The starting design was an antibody Fv modelled against a largely helical face of a restriction system protein from Pseudomonadota that contains an Mrr-like N-terminal domain. All structures and binding effects described here were computed, and none was tested by experiment.

Target sequence: MSVTRSDLTPWILTALNDLGGEAKIVTIAKHIWDKHENDLRSAGDLFYTWQYDMRWAAMKLRQSGKLAASDDTERGRWAIKK

Starting design: VH: DVQLQESGPSLVKPSQTLSLTCSVTGDSIAFNMWSWIRKFPGNRLEYMGYVDFYGVTSYNPSLKSRISITRDTSKNQYYLDLNSVTTEDTATYYCANLDGVYWGQGTLVTVSA VL: DIVLTQSPATLSVTPGNSVSLSCRASQSVDDYLHWYQQKSHESPRLLIKFSSTRASGIPSRFSGSGSGTDFTLSINSVETEDFGMYFCQQTDNARVTFGGGTKLEIK

The two are predicted to dock like this:
């Protein structure tokens, strides 16, 4: 089954866990690419849009209480909410 | 606190290039996605394009041959160039981050002979 | 491109009454639909993100609903500071678009 933008949500969480719970956005993106390149290359439009879509996925994670609010971290970094 | 401010000419002649600067304070532009939006007379908003975390751009297809958005992370600025302007490009130009939380004040640019 | 059609174009209301503004998308945008307010001589202000989530600092009289193609912004008990333009915006993909706007004016 082809991946969709909804798959970015668990991928961000996995990346943050692997990176120690907090990381720069570019580092998270590289981690996702290193693990999911083949999935992304076969995902149609998502191949071209996934970095745009991952910002919105992070926004949704903050809404659900899984990422720390932007006020609680240095800008340009995402962190898992404890 | 993040602040955005547009700067550039208020009057541009037809066929010239419209060049605007957005200066960002309170955060590094390398960590956000940054856009240009314009409002025409008559209150119509048009999304022009953005530049992403890596400096990669996406443009409104109606502007694609004429628009360039660039950035300079060392100056914490990003830019709009719109080539070959006509009077139909008269509008208020805004810089904003992609999710719409931060906006500049807007700058009116008039294209007139 | 995804076309957003807002209705009505103009809505006249007496302060204290409630109103609903409509935005219809030409194809599904899931919940990637946002609402902005713009008063004369001001920059747009984000009111509602992702169809129904109020942005920080937005009064509870503003609420949003809908998903897919049909979206509504509701303002309960309109106050005099609420008059101005309201725009919907979709960010379902990188080709971001705005609706044509609804003007909210005093009756």
């Amino acid at each position: 089954m082809s991946v969709t933008r909804s798959d970015l949500t668990p991928w961000i969480l996995t990346a943050l866990n692997d990176l120690g719970g907090e990381a720069k956005i570019v580092t998270i993106a590289k981690h996702i690419w290193d693990k999911h390149e083949n999935d992304l290359r076969s995902a149609g439009d998502l191949f071209y849009t996934w970095q745009y879509d991952m910002r919105w996925a992070a926004m949704k994670l903050r809404q659900s209480g899984k990422l720390a609010a932007s006020d609680d971290t240095e800008r340009g970094r995402w962190a898992i909410k404890k | 606190d993040v602040q955005l401010q547009e700067s550039g000419p208020s009057l541009v002649k037809p066929s010239q290039t419209l060049s605007l600067t957005c200066s960002v304070t309170g955060d590094s532009i390398a960590f956000n996605m940054w856009s240009w939006i314009r409002k025409f007379p008559g209150n119509r908003l048009e999304y022009m394009g953005y530049v992403d975390f890596y400096g990669v751009t996406s443009y409104n297809p109606s502007l694609k041959s004429r628009i360039s958005i660039t950035r300079d992370t060392s100056k914490n600025q990003y830019y709009l160039d719109l080539n070959s302007v006509t009077t139909e490009d008269t509008a208020t130009y805004y810089c904003a981050n992609l999710d719409g939380v931060y906006w500049g004040q807007g700058t009116l640019v008039t294209v007139s002979a | 491109d995804i076309v957003l059609t807002q209705s009505p174009a103009t809505l006249s209301v007496t302060p204290g009454n409630s109103v609903s503004l409509s935005c219809r998308a030409s194809q599904s945008v899931d919940d990637y639909l946002h609402w902005y307010q713009q008063k004369s001589h001001e920059s747009p202000r984000l009111l509602i993100k992702f169809s129904s989530t109020r942005a920080s600092g937005i009064p509870s009289r503003f609420s949003g609903s809908g998903s897919g193609t049909d979206f509504t912004l509701s303002i309960n008990s309109v106050e005099t500071e609420d008059f101005g333009m309201y725009f919907c915006q979709q960010t379902d993909n990188a080709r971001v678009t705005f609706g044509g706007g609804t003007k909210l004016e005093i009756k």

Each chain is numbered sequentially; binder residues carry the label VH or VL, and unlabelled residues belong to the target. Both antibody chains converged on Tyr52. VL surrounded Trp56 and formed salt bridges to Arg5 and Lys60, while VH reached across Ile25, Val26, Gln51 and Arg55 to the loop bearing Arg75.

The first variant, VH F53Y, added a hydroxyl to a ring that rested against Ile25 and Arg55. Introducing it was predicted to lower binding. No reliable pose emerged, but the hydroxyl may have been hard to accommodate beside nonpolar Ile25.

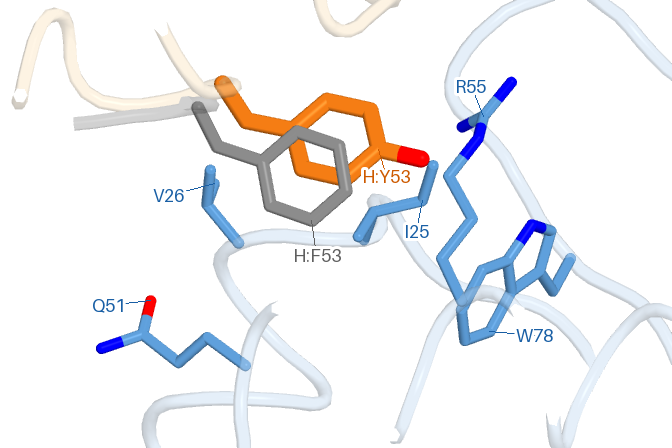
VH F53Y overlaid on the earlier pose near Ile25, Arg55 and Trp78, with the old side chain gray, the new one orange and target residues blue. Dashes in these pictures mark polar contacts in a single prediction; the text counts only contacts that most of the models share.

VH D52S replaced an aspartate that had no consistent partner on the target. The computed verdict was improved binding, and this became the best design so far. The serine lay against Gln51 and hydrogen-bonded to it. VH Met33 and the VH Phe53 backbone also engaged Gln51, and VH Phe31 reached Val26. A small, neutral hydroxyl group probably let the loop settle where a carboxylate had been costly to bury.

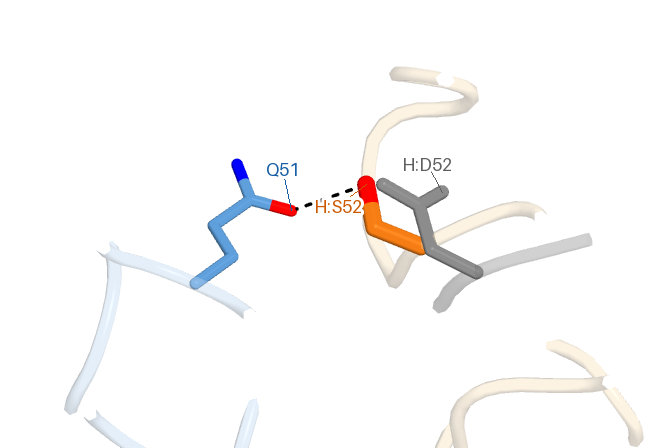
VH D52S beside Gln51.

On that background, VH Y54I removed a tyrosine bonded to the Val26 backbone, and VL F50W enlarged a ring touching Trp56, Met59, Lys60 and Gln63. Following these mutations, the modelled complex was far less stable. Its geometry was uncertain, so crowding by the tryptophan and a poor fit of the isoleucine both remained possible.

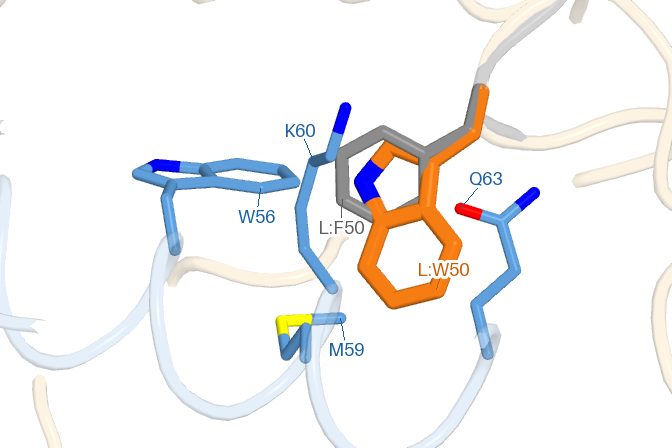
VL F50W overlaid on the earlier pose, with Trp56, Met59, Lys60 and Gln63.

VL F50I exchanged the same ring for a branched chain, while VL A94M lengthened an alanine lying against Tyr52. Introducing the pair was expected to weaken binding. The variant could not be placed with confidence; the loss of a flat aromatic surface, the extra bulk near Tyr52, or both may have mattered.

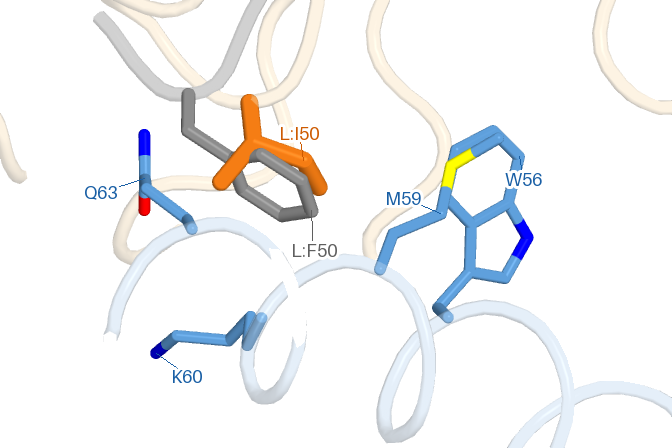
VL F50I among Trp56, Met59, Lys60 and Gln63.

VH Y50R and VH Y54F replaced two tyrosines, the first touching Tyr52 and the second bonded to the Val26 backbone. On balance, predicted binding was about the same, and the pair was not adopted. The arginine hydrogen-bonded to the Tyr48 backbone, and the phenylalanine met Lys30. Elsewhere, VL Tyr32 gained a hydrogen bond to Asp53 while VH Ser52 lost its bond to Gln51, suggesting that gains and losses roughly cancelled.

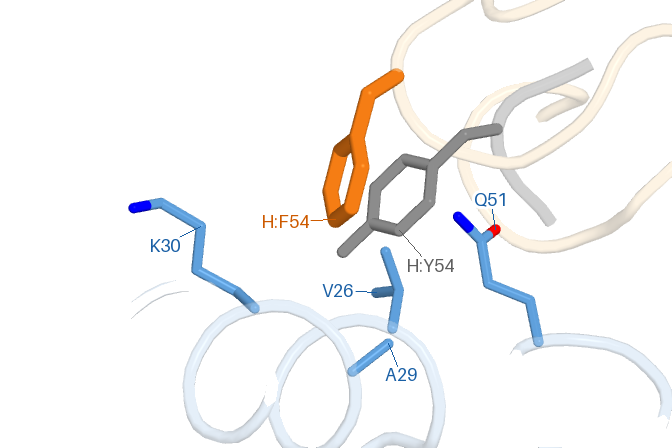
VH Y54F with Val26, Ala29, Lys30 and Gln51.

VH A30T altered an alanine that only grazed Val26. Following this mutation, the complex was computed to be more stable, and the threonine joined VH Ser52 in the best design so far. It too merely brushed Val26, so its own contacts did not explain the gain. The effect may have been indirect, since VH Phe31 traded Val26 for Arg75 and VH Phe53 shifted its packing from Gln51 to Arg55.

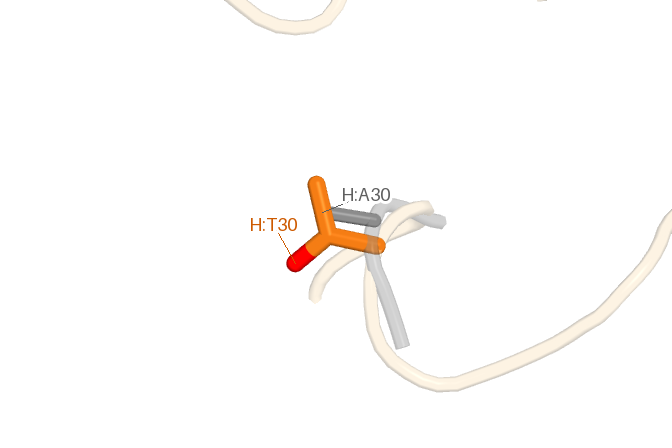
VH A30T, with no target residue near enough to be drawn.

VH G100L placed a side chain on a glycine that made no lasting target contact. Introducing it was predicted to reduce binding sharply, and no dependable pose was found. Glycine permits tight spaces and unusual backbone angles, so leucine may have distorted the loop carrying VH Leu98 and VH Asp99.

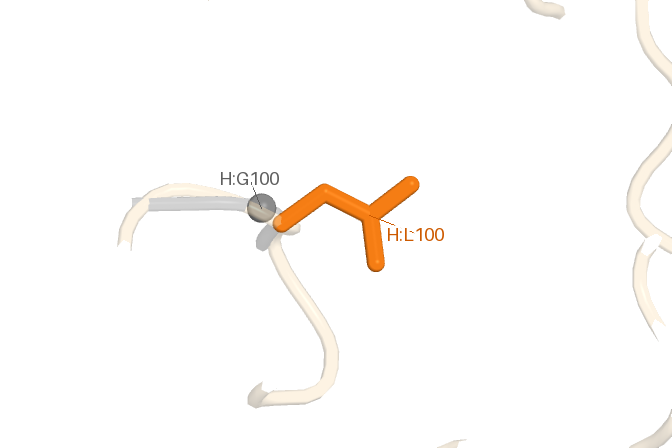
VH G100L, with no target residue within drawing range.

VH D99E lengthened an aspartate then salt-bridged to Arg55, and VL N93M changed a residue whose backbone bonded to Tyr52. The net prediction was poorer binding. Both interactions survived, and the glutamate also pressed against Arg55, Trp56 and Met59. The contacts therefore left the decline unexplained: touching more of the target did not guarantee a better design.

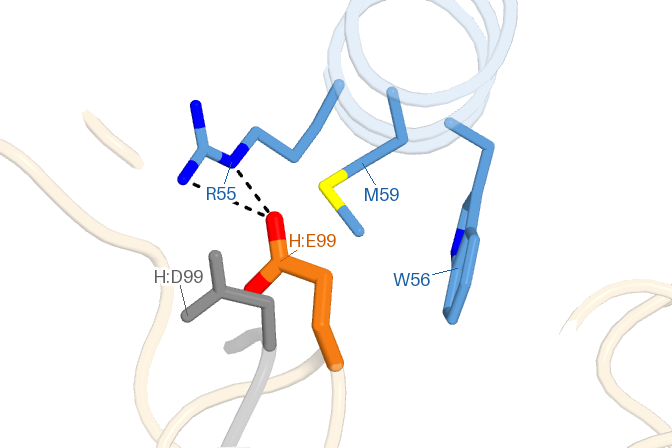
VH D99E with Arg55, Trp56 and Met59.

VH S52G removed the serine side chain facing Gln51, and VL Y32N shortened a residue spanning Arg5, Trp56 and Lys60. With both in place, the modelled complex was much less stable and had no well-defined arrangement. Each mutation took away an interacting group, so either could have been responsible.

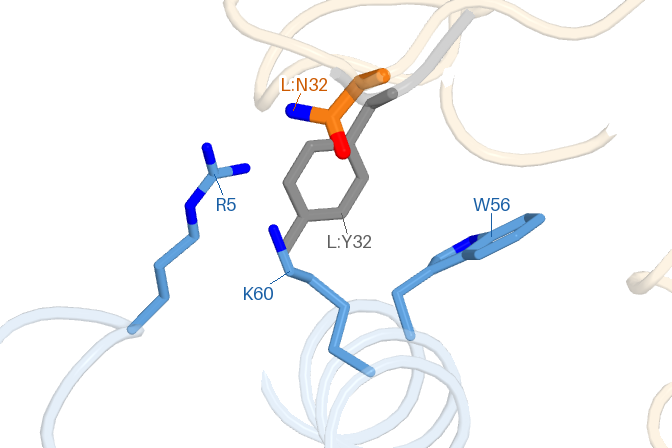
VL Y32N overlaid on the earlier pose, with Arg5, Trp56 and Lys60.

VH F31Q replaced the ring lying on Arg75 and Gly76, and VH Y50R the ring against Tyr52. Introducing them was expected to lower binding greatly, and the pose was unresolved. Because the arginine had been tolerated alongside VH Y54F, suspicion fell on the loss of VH Phe31, although no variant isolated it.

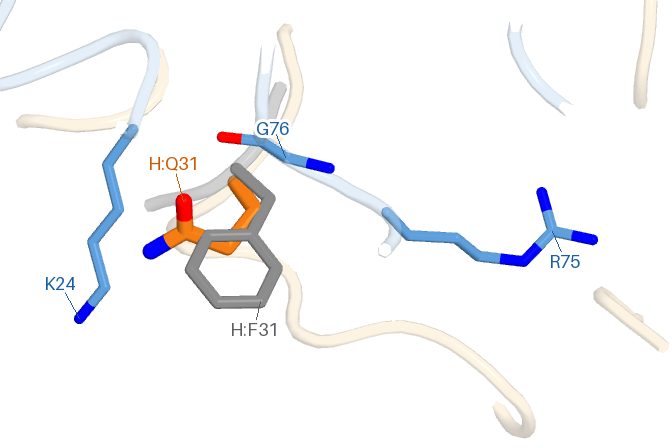
VH F31Q near Lys24, Arg75 and Gly76.

VL D92G changed an aspartate that held Arg5 through both a salt bridge and a backbone hydrogen bond. The computed result was far poorer binding, with no trustworthy pose. Glycine removed the charge and probably loosened the backbone as well, putting both interactions at risk.

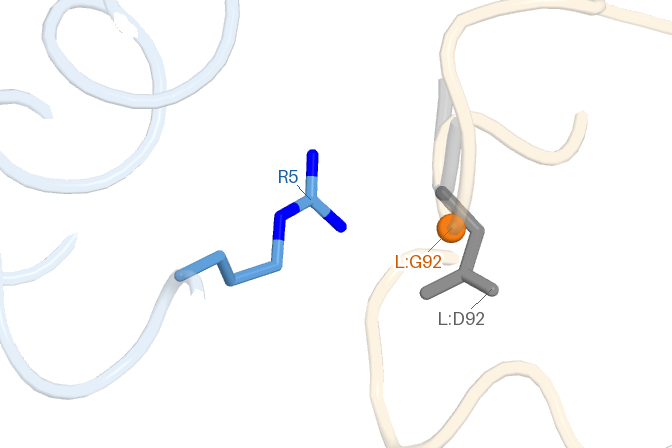
VL D92G beside Arg5.

VH Y50F deleted only the hydroxyl of the tyrosine touching Tyr52. Following this mutation, the predicted complex was less stable. The phenylalanine kept no persistent target contact, while VH Phe31 lost Arg75 and VH Phe53 lost Arg55. A polar tip, which arginine had also offered, may help to seat this part of VH.

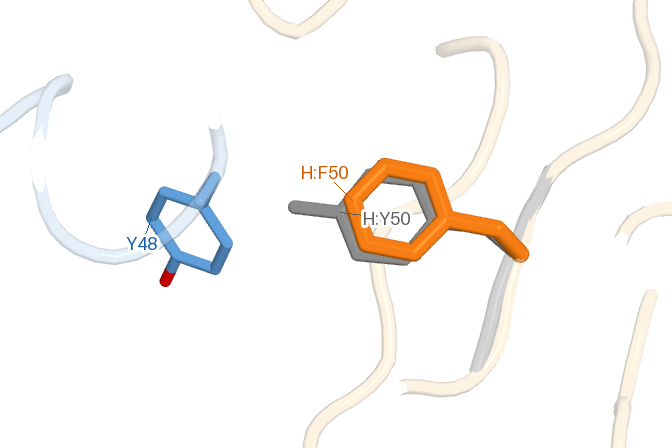
VH Y50F near Tyr48, with the earlier binder overlaid on the new pose.

VH S52L put leucine in place of the serine bonded to Gln51. Introducing it was predicted to weaken binding severely. No convincing pose was obtained, but leucine cannot make a side-chain hydrogen bond and was probably too large for a position where serine had also outdone aspartate.

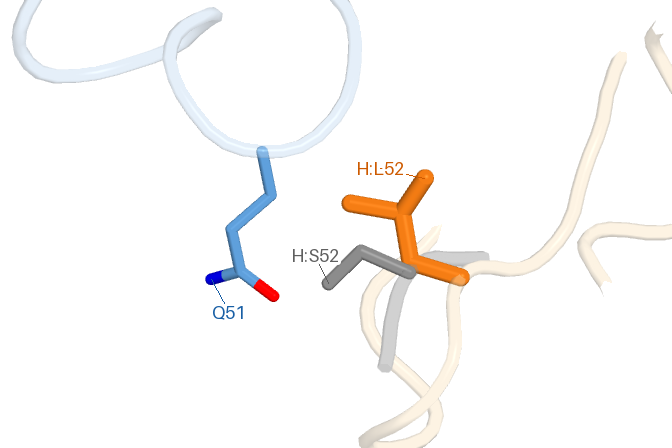
VH S52L beside Gln51.

VH M33I changed a methionine touching Gln51, Tyr52 and Arg55. With it, VH Y54L replaced a tyrosine that lay against Val26, Ala29 and Gln51 and bonded to the Val26 backbone. The overall prediction was greatly improved binding, making this the best design so far. The leucine gave up that bond but retained the packing and its own backbone bond to Gln51, and it added Lys30. The isoleucine only skimmed the methionine's former partners, while VH Phe53 gained Trp78. A closer nonpolar fit was a plausible cause, though neither mutation could be credited alone.

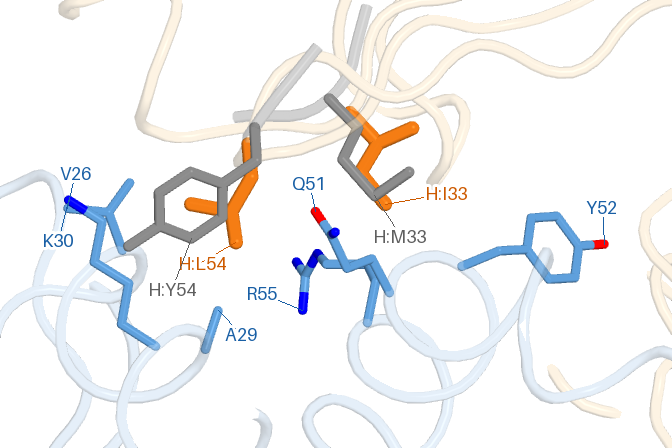
VH Y54L and VH M33I with Val26, Ala29, Lys30, Gln51, Tyr52 and Arg55.

VH F53E put a charge in place of the ring now nestled among Ile25, Met54, Arg55 and Trp78, and VL A94L enlarged the alanine touching Thr49 and Tyr52. Following these mutations, the computed complex was far less stable. The glutamate formed a salt bridge to Arg55 but lost the three nonpolar partners, and VH Ser52 let go of Gln51. The leucine kept the alanine's contacts. The salt bridge probably compensated poorly for the ring, although the leucine could also have caused the decline.

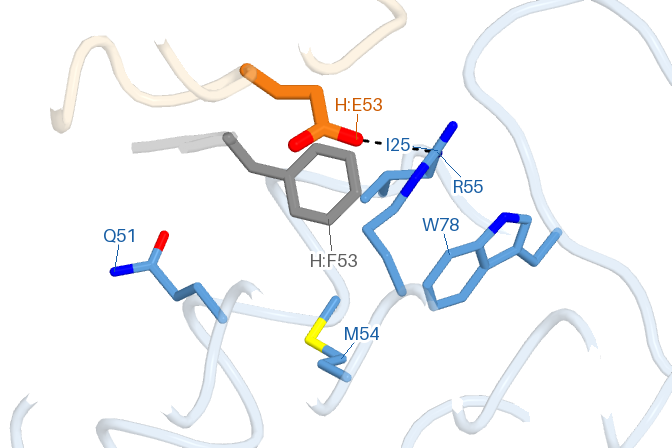
VH F53E among Ile25, Gln51, Met54, Arg55 and Trp78.

VL A94L was also made alone, again replacing the methyl group against Thr49 and Tyr52. Introducing it was predicted to lower binding steeply, so the preceding loss could not be assigned to the glutamate. Leucine touched the same two residues, and the contacts gave no explanation. Limited room was a reasonable inference, consistent with the decline of the variant containing VL A94M.

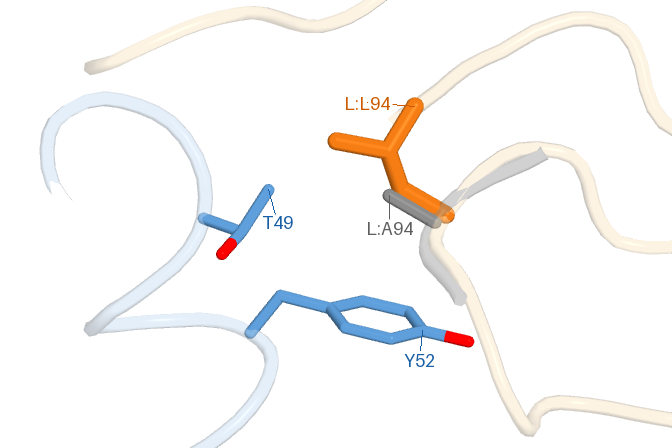
VL A94L beside Thr49 and Tyr52.

The best design overall carried VH A30T, VH M33I, VH D52S and VH Y54L, with VL unchanged. Its interface was modelled with confidence, and it was predicted to bind far better than the starting design.

Final design: VH: DVQLQESGPSLVKPSQTLSLTCSVTGDSITFNIWSWIRKFPGNRLEYMGYVSFLGVTSYNPSLKSRISITRDTSKNQYYLDLNSVTTEDTATYYCANLDGVYWGQGTLVTVSA VL: DIVLTQSPATLSVTPGNSVSLSCRASQSVDDYLHWYQQKSHESPRLLIKFSSTRASGIPSRFSGSGSGTDFTLSINSVETEDFGMYFCQQTDNARVTFGGGTKLEIK

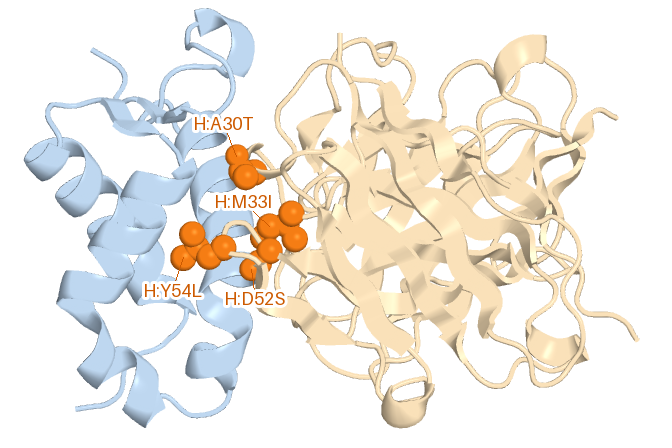
The whole final complex, with the target pale blue, the binder pale orange and the side chains that differ from the start as orange spheres.

The predictions favored a binder that enclosed Tyr52 and Trp56 with aromatic and aliphatic groups and met the surrounding positive charges with aspartates: VL Asp92 at Arg5, VL Asp31 at Lys60, VH Asp99 at Arg55 and VH Asp27 at Arg75. Around Gln51 they favored a small hydrogen-bonding serine at VH 52, a plain phenyl ring at VH 53, and leucine at VH 54 together with isoleucine at VH 33. Threonine was preferred to alanine at VH 30, and tyrosine to phenylalanine at VH 50. They also supported keeping the rings of VH Phe31, VL Tyr32 and VL Phe50, although these were changed only in paired mutations. The changes to avoid were added bulk at VH 52, VH 100 or VL 94, added polarity at VH 53, and removal of the VL Asp92 side chain that held Arg5.